Side-chain choices in a nanobody against dynein axonemal assembly factor 10

The target, Dictyostelium discoideum dnaaf10: MSALGESNNKQNGKEILHNYVTKKLTSQPYSCQWIPTSCSVVTVGKKTSGGISKGDIKIHQLEFDDTSGDPKLNLVYENEFTNPFRCLSFFKQANQLQQQDNRKFITGDFNGQISEWDSDICDIPIWGVKGAHQGSISAIDAYADNLVVCGGKDGTIKVYDTRIKPNSANDNNGNNSSPISTFEQTNKSNCWSICTNDNNIIAGFENGDLNIYNLKTNSIQSTTKLNGGICSIDSNDRSNILNQFLITTNKSFISIASFNNNNNNNIEFKDYDINKEPNQTIWSGIYSPWNKKDNENIFTIAQGDGSVSMYRDDCKLIDKVLVSDLPILSLDYSKDRKGLLCCISLKKQLSILISPC

The starting nanobody: EVQLVESGGGLVQAGGSLRLFCAASGFTFSSRSMAWLRQAPGKRREWVALISEGGDTDYADSVKDRFTISRDNAKNTVSLQMNSLKPEDTAIYFCATREHEVYPQSEYWFDYWGQGTQVTVSS

Predicted complex (target, then binder):
């Protein structure tokens, strides 16, 4: 990245976290991720015209002006679909820096439908389930080549294998889905966040419940309750998602969870106040895939105040940048270009950030 | 098309009262949460009060017990009664709504808002 477009945003000879380029979109994005093996970003969201809201998929490619060398985001694909999209996930891998040919992603929409897309040809979904959830899908995460976990307003967690054809059950209201597992809640709290691999699911809920499921036994493994709604969950290690995971909340704090051998193999939670104002939402938090040397875990969070902040896993601040005057909803690290992040805001903006790590 | 038109702003002395109104059109009013936001000069837009489709209310700590949000589903209006006004309440006040709940944040995020009405509280 910095070798392609030199940055003048250095302090004491080191890169600082900064906004590299921002583009105003014609639609409201709700989620963004980098397309694997590319410098392109998918955004999904809502496009409203004439009082009618539709789903929207856009792909932007990071390019440089031939004359000035300045970065720009070039729109290379867009299309509209019936239902607005809330969330998206590419298929995560055990080693996130390993090159992969799988450029498929999964969307969850506000009407309870999941869909799978080929990012090279997004005109028609290649797999999907109508009525996977009753009401909105707020959380989705995909792993390996085929595993999809989704959750939403109905408080259920459903697990799908995209290699299995949808069951053609004879109605159109969602009874044609065939999840390989379903986990239900007695309190039916909205599921806001999911992190999965092939062994475990970590799910977070509006009421502060944090549940860990075992996919091999098809059962709940652990329950915990935090003092805030669970906005996002990410793990430092996709091959073992319980090693350390980051939980962001809507109550101005984050929690870092790790396995504690000295306490009968219980998971230990450490809470850190991020914002002095109460009831601030930390919409998203993710670990950097790049800084695994010397057991260093670095993560980045996106906040409702429009800022993006980088931390070490002892919650010491590395750097902070103000990206927008409205909330940053979603962010993602490139797995192909070290130090490159994308994020989207409620101000209809897609931004590319450069980070020191 | 969603339209929200605020009215009732003005200049008021500290300790006084003011009532804001918002006329809503272009959507099914009774099925959506409505809110008031405000933006003081040089500051970020902040949430002030929310009223759900079922009439449940919530307030920012800074205005609790002084402000009251209410709705009239027959007239498609939402109002904000502001009592015991302070100079720090000076702001442009916006009426707001959302089409979908965008989880995880619902109280501080809205799809639509109006042009706003100025409230100025003099000391």
């Amino acid at each position: 990245m910095s070798a392609l477009g030199e940055s003048n945003n250095k302090q004491n000879g080191k890169e600082i976290l900064h906004n590299y380029v921002t583009k105003k979109l014609t639609s409201q994005p709700y989620s963004c991720q980098w397309i694997p093996t590319s410098c392109s970003v998918v955004t999904v969201g809502k496009k409203t015209s004439g009082g009618i809201s539709k789903g929207d998929i856009k792909i932007h490619q990071l390019e440089f002006d031939d004359t000035s060398g300045d970065p720009k985001l070039n729109l290379v694909y867009e299309n509209e679909f019936t239902n607005p999209f809330r969330c998206l996930s590419f298929f995560k891998q055990a080693n996130q820096l390993q090159q992969q040919d799988n450029r498929k992603f999964i969307t969850g929409d506000f009407n309870g439908q999941i869909s799978e897309w080929d990012s090279d040809i997004c005109d028609i979904p290649i797999w999907g389930v109508k009525g996977a959830h009753q009401g909105s899908i707020s959380a989705i995460d995909a792993y390996a080549d085929n595993l999809v976990v989704c959750g939403g307003k109905d408080g259920t967690i459903k697990v799908y294998d995209t290699r299995i054809k949808p069951n053609s059950a004879n109605d159109n209201n969602g009874n044609n889905s065939s999840p390989i597992s379903t986990f239900e809640q007695t309190n039916k709290s909205n599921c806001w966040s999911i992190c999965t691999n092939d062994n475990n699911i970590i799910a977070g809920f509006e009421n502060g419940d944090l549940n860990i499921y075992n996919l091999k036994t098809n059962s709940i493994q652990s329950t915990t309750k935090l003092n805030g709604g669970i906005c996002s969950i990410d793990s430092n290690d996709r091959s073992n998602i319980l090693n350390q995971f980051l939980i962001t909340t809507n109550k101005s704090f984050i929690s870092i969870a790790s396995f504690n051998n000295n306490n009968n193999n219980n998971i230990e939670f450490k809470d850190y106040d991020i914002n002095k104002e109460p009831n601030q939402t930390i919409w998203s938090g993710i670990y950097s895939p790049w800084n695994k040397k010397d057991n260093e875990n670095i993560f980045t969070i996106a906040q409702g105040d429009g800022s993006v902040s980088m931390y070490r896993d002892d919650c010491k601040l590395i750097d902070k940048v103000l990206v927008s005057d409205l909330p940053i909803l979603s962010l993602d690290y490139s797995k192909d270009r070290k130090g490159l992040l994308c994020c989207i805001s409620l101000k209809k903006q897609l931004s590319i950030l450069i980070s020191p790590c | 098309e969603v339209q929200l038109v605020e009215s009732g702003g003005g200049l008021v002395q500290a300790g006084g009262s003011l009532r804001l109104f918002c006329a809503a059109s272009g959507f099914t009013f009774s099925s959506r949460s409505m809110a008031w936001l405000r933006q003081a000069p040089g500051k970020r837009r902040e949430w002030v009060a929310l009223i759900s489709e079922g009439g449940d209310t919530d307030y920012a700590d800074s205005v609790k017990d002084r402000f009251t949000i209410s709705r009239d589903n027959a007239k498609n209006t939402v109002s904000l009664q502001m009592n015991s006004l302070k100079p720090e309440d000076t702001a442009i006040y916006f009426c707001a709504t959302r089409e979908h709940e965008v989880y995880p944040q619902s109280e501080y995020w809205f799809d639509y808002w109006g042009q706003g009405t100025q409230v100025t509280v003099s000391s």

The site spans strands and loops of the target. It offers aromatic rings (Tyr30, Phe110, Trp192, Trp283), other nonpolar groups (Pro84, Leu346), positive charges (Lys46, Arg86) and polar side chains (Ser53, Asn190, Thr281). Numbering runs sequentially along each chain, with no antibody scheme. All structures and binding changes here are computed, not measured.

Problem: I'm worried that methionine in place of Trp109 and tyrosine in place of Asp111, both in the binder's CDR3 loop, might wreck binding. Should I be?

Solution: Yes, binding is predicted to worsen. The mutant gives up a large ring and a negative charge, but neither it nor the start is placed reliably on the target, so contacts cannot explain the result. The start remains the working design.

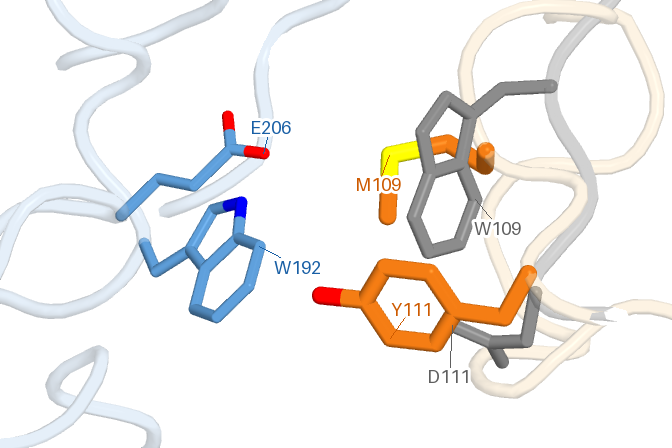
Methionine in place of Trp109 and tyrosine in place of Asp111, with the old binder overlaid on the new pose, old side chains gray, new ones orange, and target Trp192 and Glu206 blue. Each close-up shows one of several predicted models, with close polar atoms joined by dashes; a bond that most other predictions lack is treated as absent in the text.

Problem: Could you tell me whether isoleucine in place of Trp109, with glutamine in place of Asp111, improves affinity?

Solution: No, predicted affinity probably drops. The same ring and charge are removed, again with no dependable structure to interpret. Neither edit is kept.

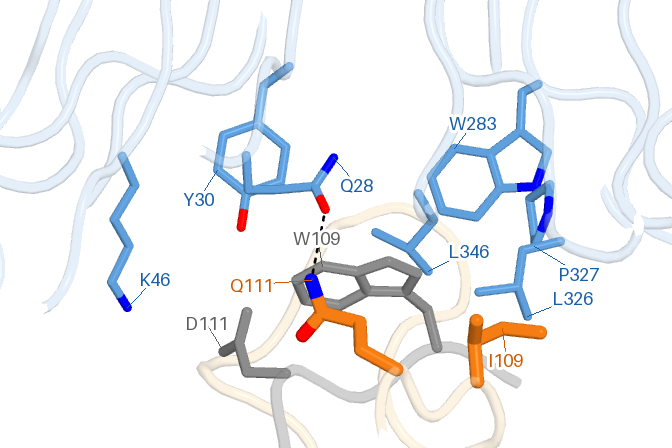
Isoleucine in place of Trp109 and glutamine in place of Asp111, with target Tyr30, Lys46, Trp283 and Leu346.

Problem: Is the mutant with tyrosine in place of Arg32, in CDR1, and isoleucine in place of Trp109 worse at binding than the working design?

Solution: No, it is predicted to be better. The binder now takes a definite position. Its Tyr32 hydrogen-bonds to the backbone of target Gly51, while its Ile109 rests against target Trp283 and Leu346, a natural setting for a branched hydrocarbon. Neither edit can be credited alone, and both enter the working design.

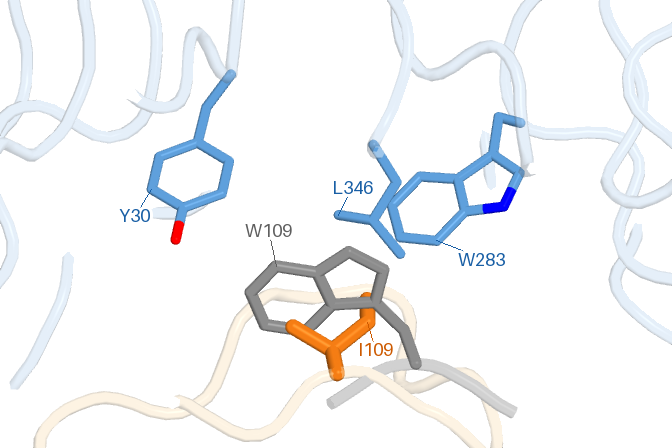
Isoleucine in place of Trp109, with target Tyr30, Trp283 and Leu346.

Problem: Up, down or flat: how does arginine in place of Tyr32, with histidine in place of Tyr103 in CDR3, affect binding?

Solution: Down, and far down, in the prediction. Before the edits, Tyr32 bonds to target Gly51. Tyr103 lies against target Asn190 and Trp192, hydrogen-bonding to Asn190 and, through its backbone, to target Arg86. Afterward the binder has no clear placement. Either edit could be responsible, and both are discarded.

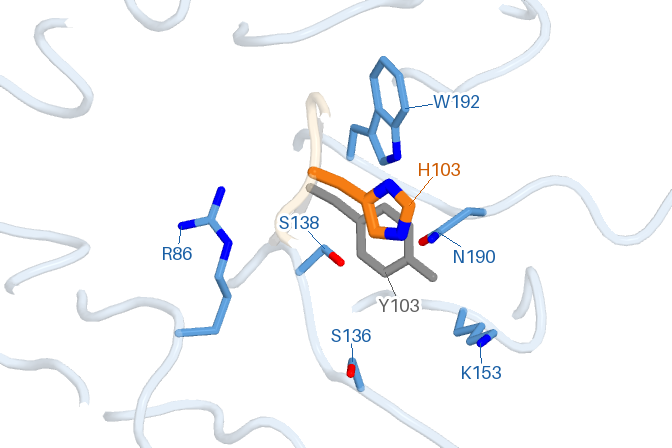
Histidine in place of Tyr103, with target Arg86, Asn190 and Trp192.

Problem: Does the mutant with arginine in place of Tyr32 and phenylalanine in place of Asp111 lose affinity?

Solution: Yes, a large loss is predicted. It removes both the tyrosine bonded to target Gly51 and the aspartate that forms a salt bridge with target Lys46, and no trustworthy arrangement emerges. Phenylalanine cannot pair with a charge, which may contribute. The working design stands.

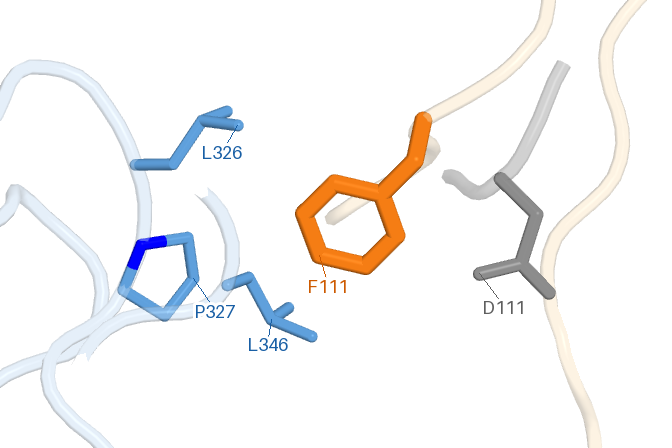
Phenylalanine in place of Asp111, the old binder overlaid on the new pose, with target Leu326, Pro327 and Leu346.

Problem: Should I worry that tyrosine in place of His100 and arginine in place of Glu107, both in CDR3, might ruin binding?

Solution: No, they are expected to enhance it. Tyr100 meets target Pro84 and Phe110 just as histidine does, though its larger ring may cover them better. Neither residue at 107 holds a lasting target contact. The contacts do not reveal which edit matters, and both are carried forward.

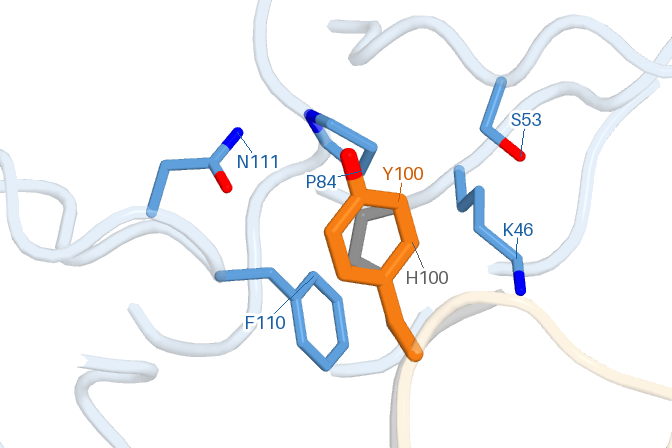
Tyrosine in place of His100, with target Pro84 and Phe110.

Problem: Would you tell me whether histidine in place of Tyr100, with serine in place of Pro104 in CDR3, improves affinity?

Solution: No, computed affinity drops sharply. In the working design, Tyr100 covers target Pro84 and Phe110, and Pro104 nestles among target Trp192, Cys231 and Trp283. The mutant's position is uncertain. Since an earlier design docks with His100, losing proline's rigid, nonpolar ring plausibly adds to the harm. Neither edit stays.

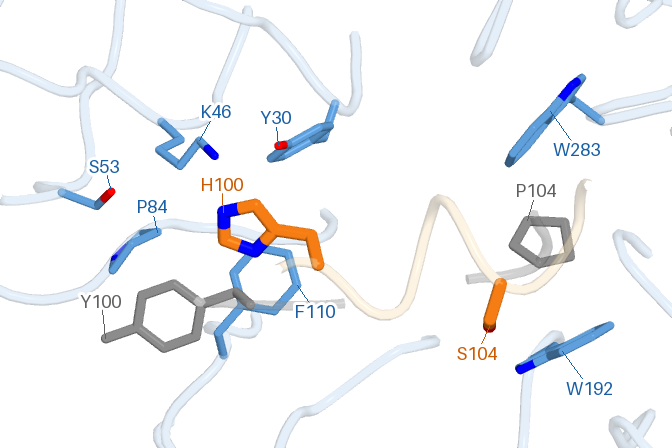
Histidine in place of Tyr100 and serine in place of Pro104, with target Pro84, Phe110, Trp192 and Trp283.

Problem: Is binding worse with histidine in place of Tyr100 and lysine in place of neighboring Glu101?

Solution: Yes, it is modelled as far worse. Tyrosine's ring is again taken from target Pro84 and Phe110, and the complex cannot be placed reliably. Glu101 only grazes target Phe110, so its contacts explain little, though reversing its charge may be unfavorable at a site bearing lysine and arginine. The working design is unchanged.

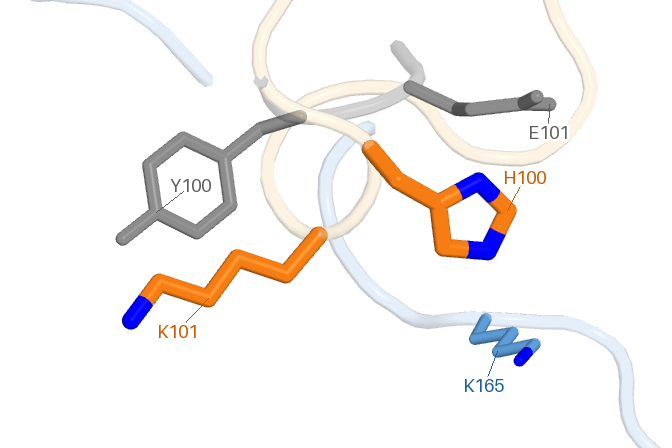
Histidine in place of Tyr100 and lysine in place of Glu101, the old binder overlaid on the new pose, with target Lys165.

Problem: Does binding go up, down or stay flat with methionine in place of Glu99, in CDR3, and histidine in place of Tyr100?

Solution: Down, by a large predicted margin. Glu99 hydrogen-bonds to target Ser53, a role methionine fills poorly. That loss cannot be separated from the loss of Tyr100, and the mutant's own contacts are unresolved. Both edits are dropped.

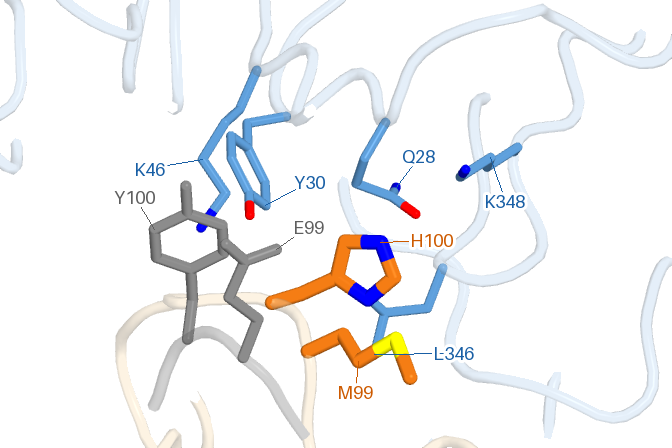
Methionine in place of Glu99 and histidine in place of Tyr100, the old binder overlaid on the new pose, with target Tyr30, Lys46 and Leu346.

Problem: Does leucine in place of Tyr100 cost affinity?

Solution: Yes, predicted affinity falls. Leucine still touches target Pro84 and Phe110 and adds Lys46. Elsewhere, binder Glu99 gains a salt bridge to that lysine, while binder Tyr103 and Ile109 reach target Ser138 and Pro327, respectively. However, binder Tyr32 loses its bond to target Gly51, and binder Val102 leaves target Phe110. Tyrosine's ring may seat the whole interface better, and it is retained.

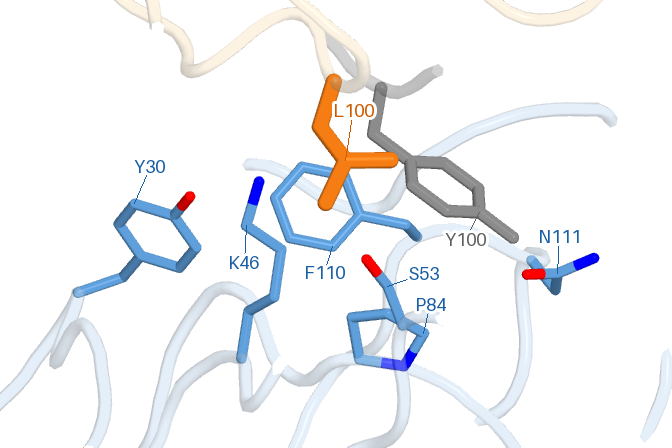
Leucine in place of Tyr100, with target Lys46, Pro84 and Phe110.

Problem: I fear serine in place of Gln105, in CDR3, might spoil binding. Should I?

Solution: No, it seems to leave predicted binding alone. Serine keeps glutamine's contact with target Trp283 and also touches Thr281, suggesting that a long side chain is unnecessary here. With no clear gain, the working design keeps glutamine.

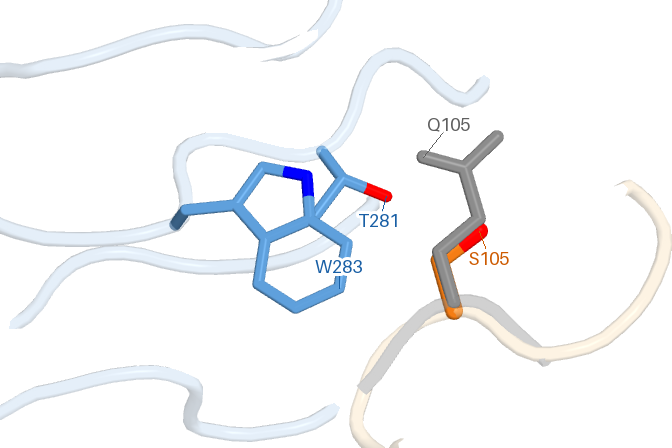
Serine in place of Gln105, with target Thr281 and Trp283.

Problem: Can you tell me whether aspartate in place of Gln105 improves affinity?

Solution: Yes, computed affinity improves. Like serine, aspartate touches target Thr281 as well as Trp283, but it also hydrogen-bonds to Thr281. Binder Arg107 gains a hydrogen bond to the backbone of target Asn279. These bonds may explain why aspartate helps where serine does not. The edit joins the working design.

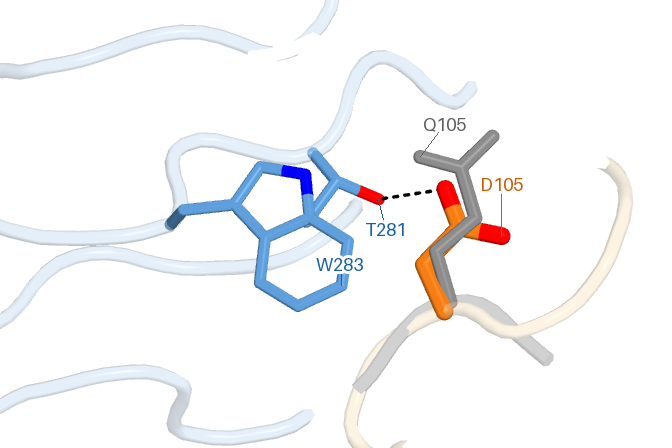
Aspartate in place of Gln105, with target Thr281 and Trp283.

Problem: Is the mutant with tyrosine in place of Glu99 and tyrosine in place of Ile109 a poorer binder than the working design?

Solution: Yes, it is predicted to be much poorer. Tyr99 forms no stable contact to replace the bond to target Ser53. Tyr109 keeps target Leu346 and leaves Trp283, instead touching and hydrogen-bonding to target Tyr30 and Lys46. Binder Val102 loses contact with target Arg86 and Phe110. The bulky rings may displace the loop, outweighing the new bonds. Neither is kept.

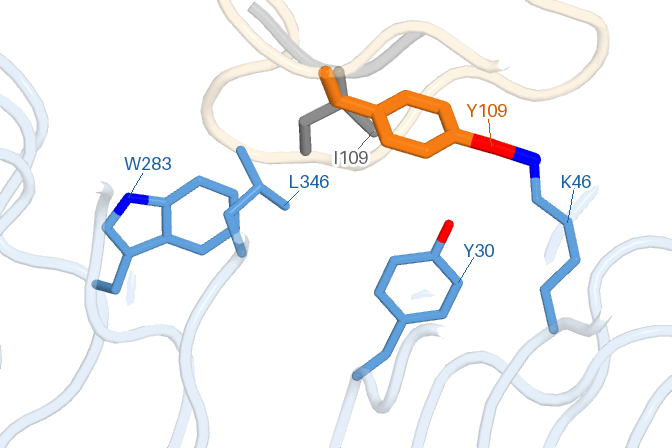
Tyrosine in place of Ile109, with target Tyr30, Lys46, Trp283 and Leu346.

Problem: Is affinity lost with leucine in place of Phe27, in CDR1?

Solution: No, modelled affinity is preserved. Either side chain only brushes target Gly51, suggesting a peripheral position. Binder Glu1 and Val2 gain contact with target Gly50 without evident benefit, and phenylalanine stays.

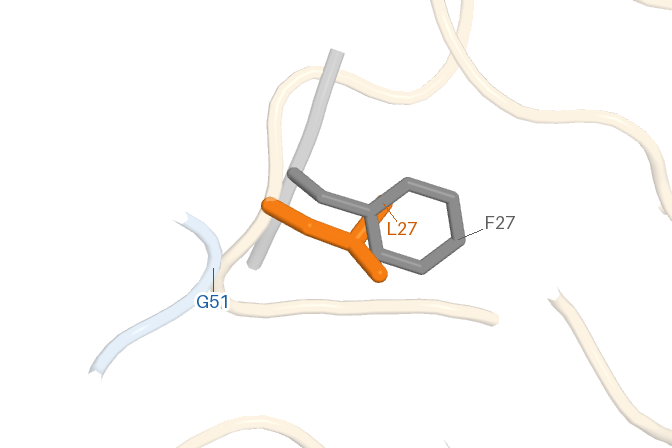
Leucine in place of Phe27, with target Gly51.

The best design of the series has tyrosine in place of Arg32, tyrosine in place of His100, aspartate in place of Gln105, arginine in place of Glu107 and isoleucine in place of Trp109. It is predicted to bind far better than the start, and its interface is modelled with moderate confidence.

Its sequence: EVQLVESGGGLVQAGGSLRLFCAASGFTFSSYSMAWLRQAPGKRREWVALISEGGDTDYADSVKDRFTISRDNAKNTVSLQMNSLKPEDTAIYFCATREYEVYPDSRYIFDYWGQGTQVTVSS

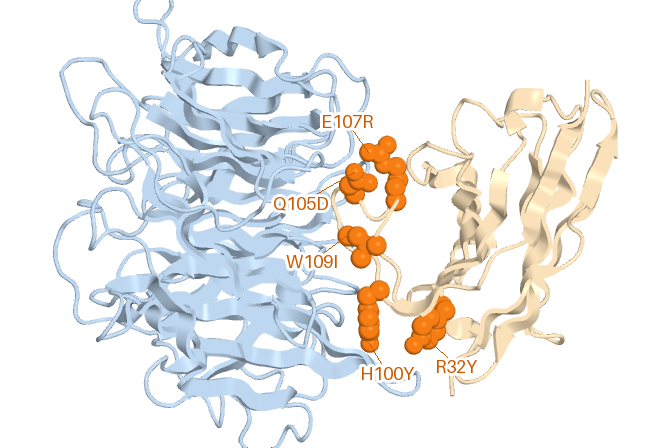
The whole final complex, with the target pale blue, the binder pale orange and side chains that differ from the start as orange spheres.

The predictions favor a binder whose CDR3 covers the target's aromatic and nonpolar surface. That means tyrosine at 100 against target Pro84 and Phe110, valine at 102 among target Tyr30, Arg86, Phe110 and Trp283, tyrosine at 103 and proline at 104 against target Trp192, and isoleucine at 109 against target Trp283 and Leu346.

Around this core they favor polar partners: tyrosines at 32 and 112 for the backbone of target Gly51, glutamate at 99 for target Ser53, aspartate at 105 for target Thr281, arginine at 107 for the backbone of target Asn279, and aspartate at 111 for target Lys46. Only the preferences at 100 and 105 rest on single edits; the others are inferred from paired edits or contacts.

The predictions argue against leucine at 100 and, less directly, against arginine at 32, histidine at 100 or 103, lysine at 101, serine at 104, a bulky ring at 109, and removing the acids at 99 and 111. They also caution against gaining new contacts at the expense of established ones.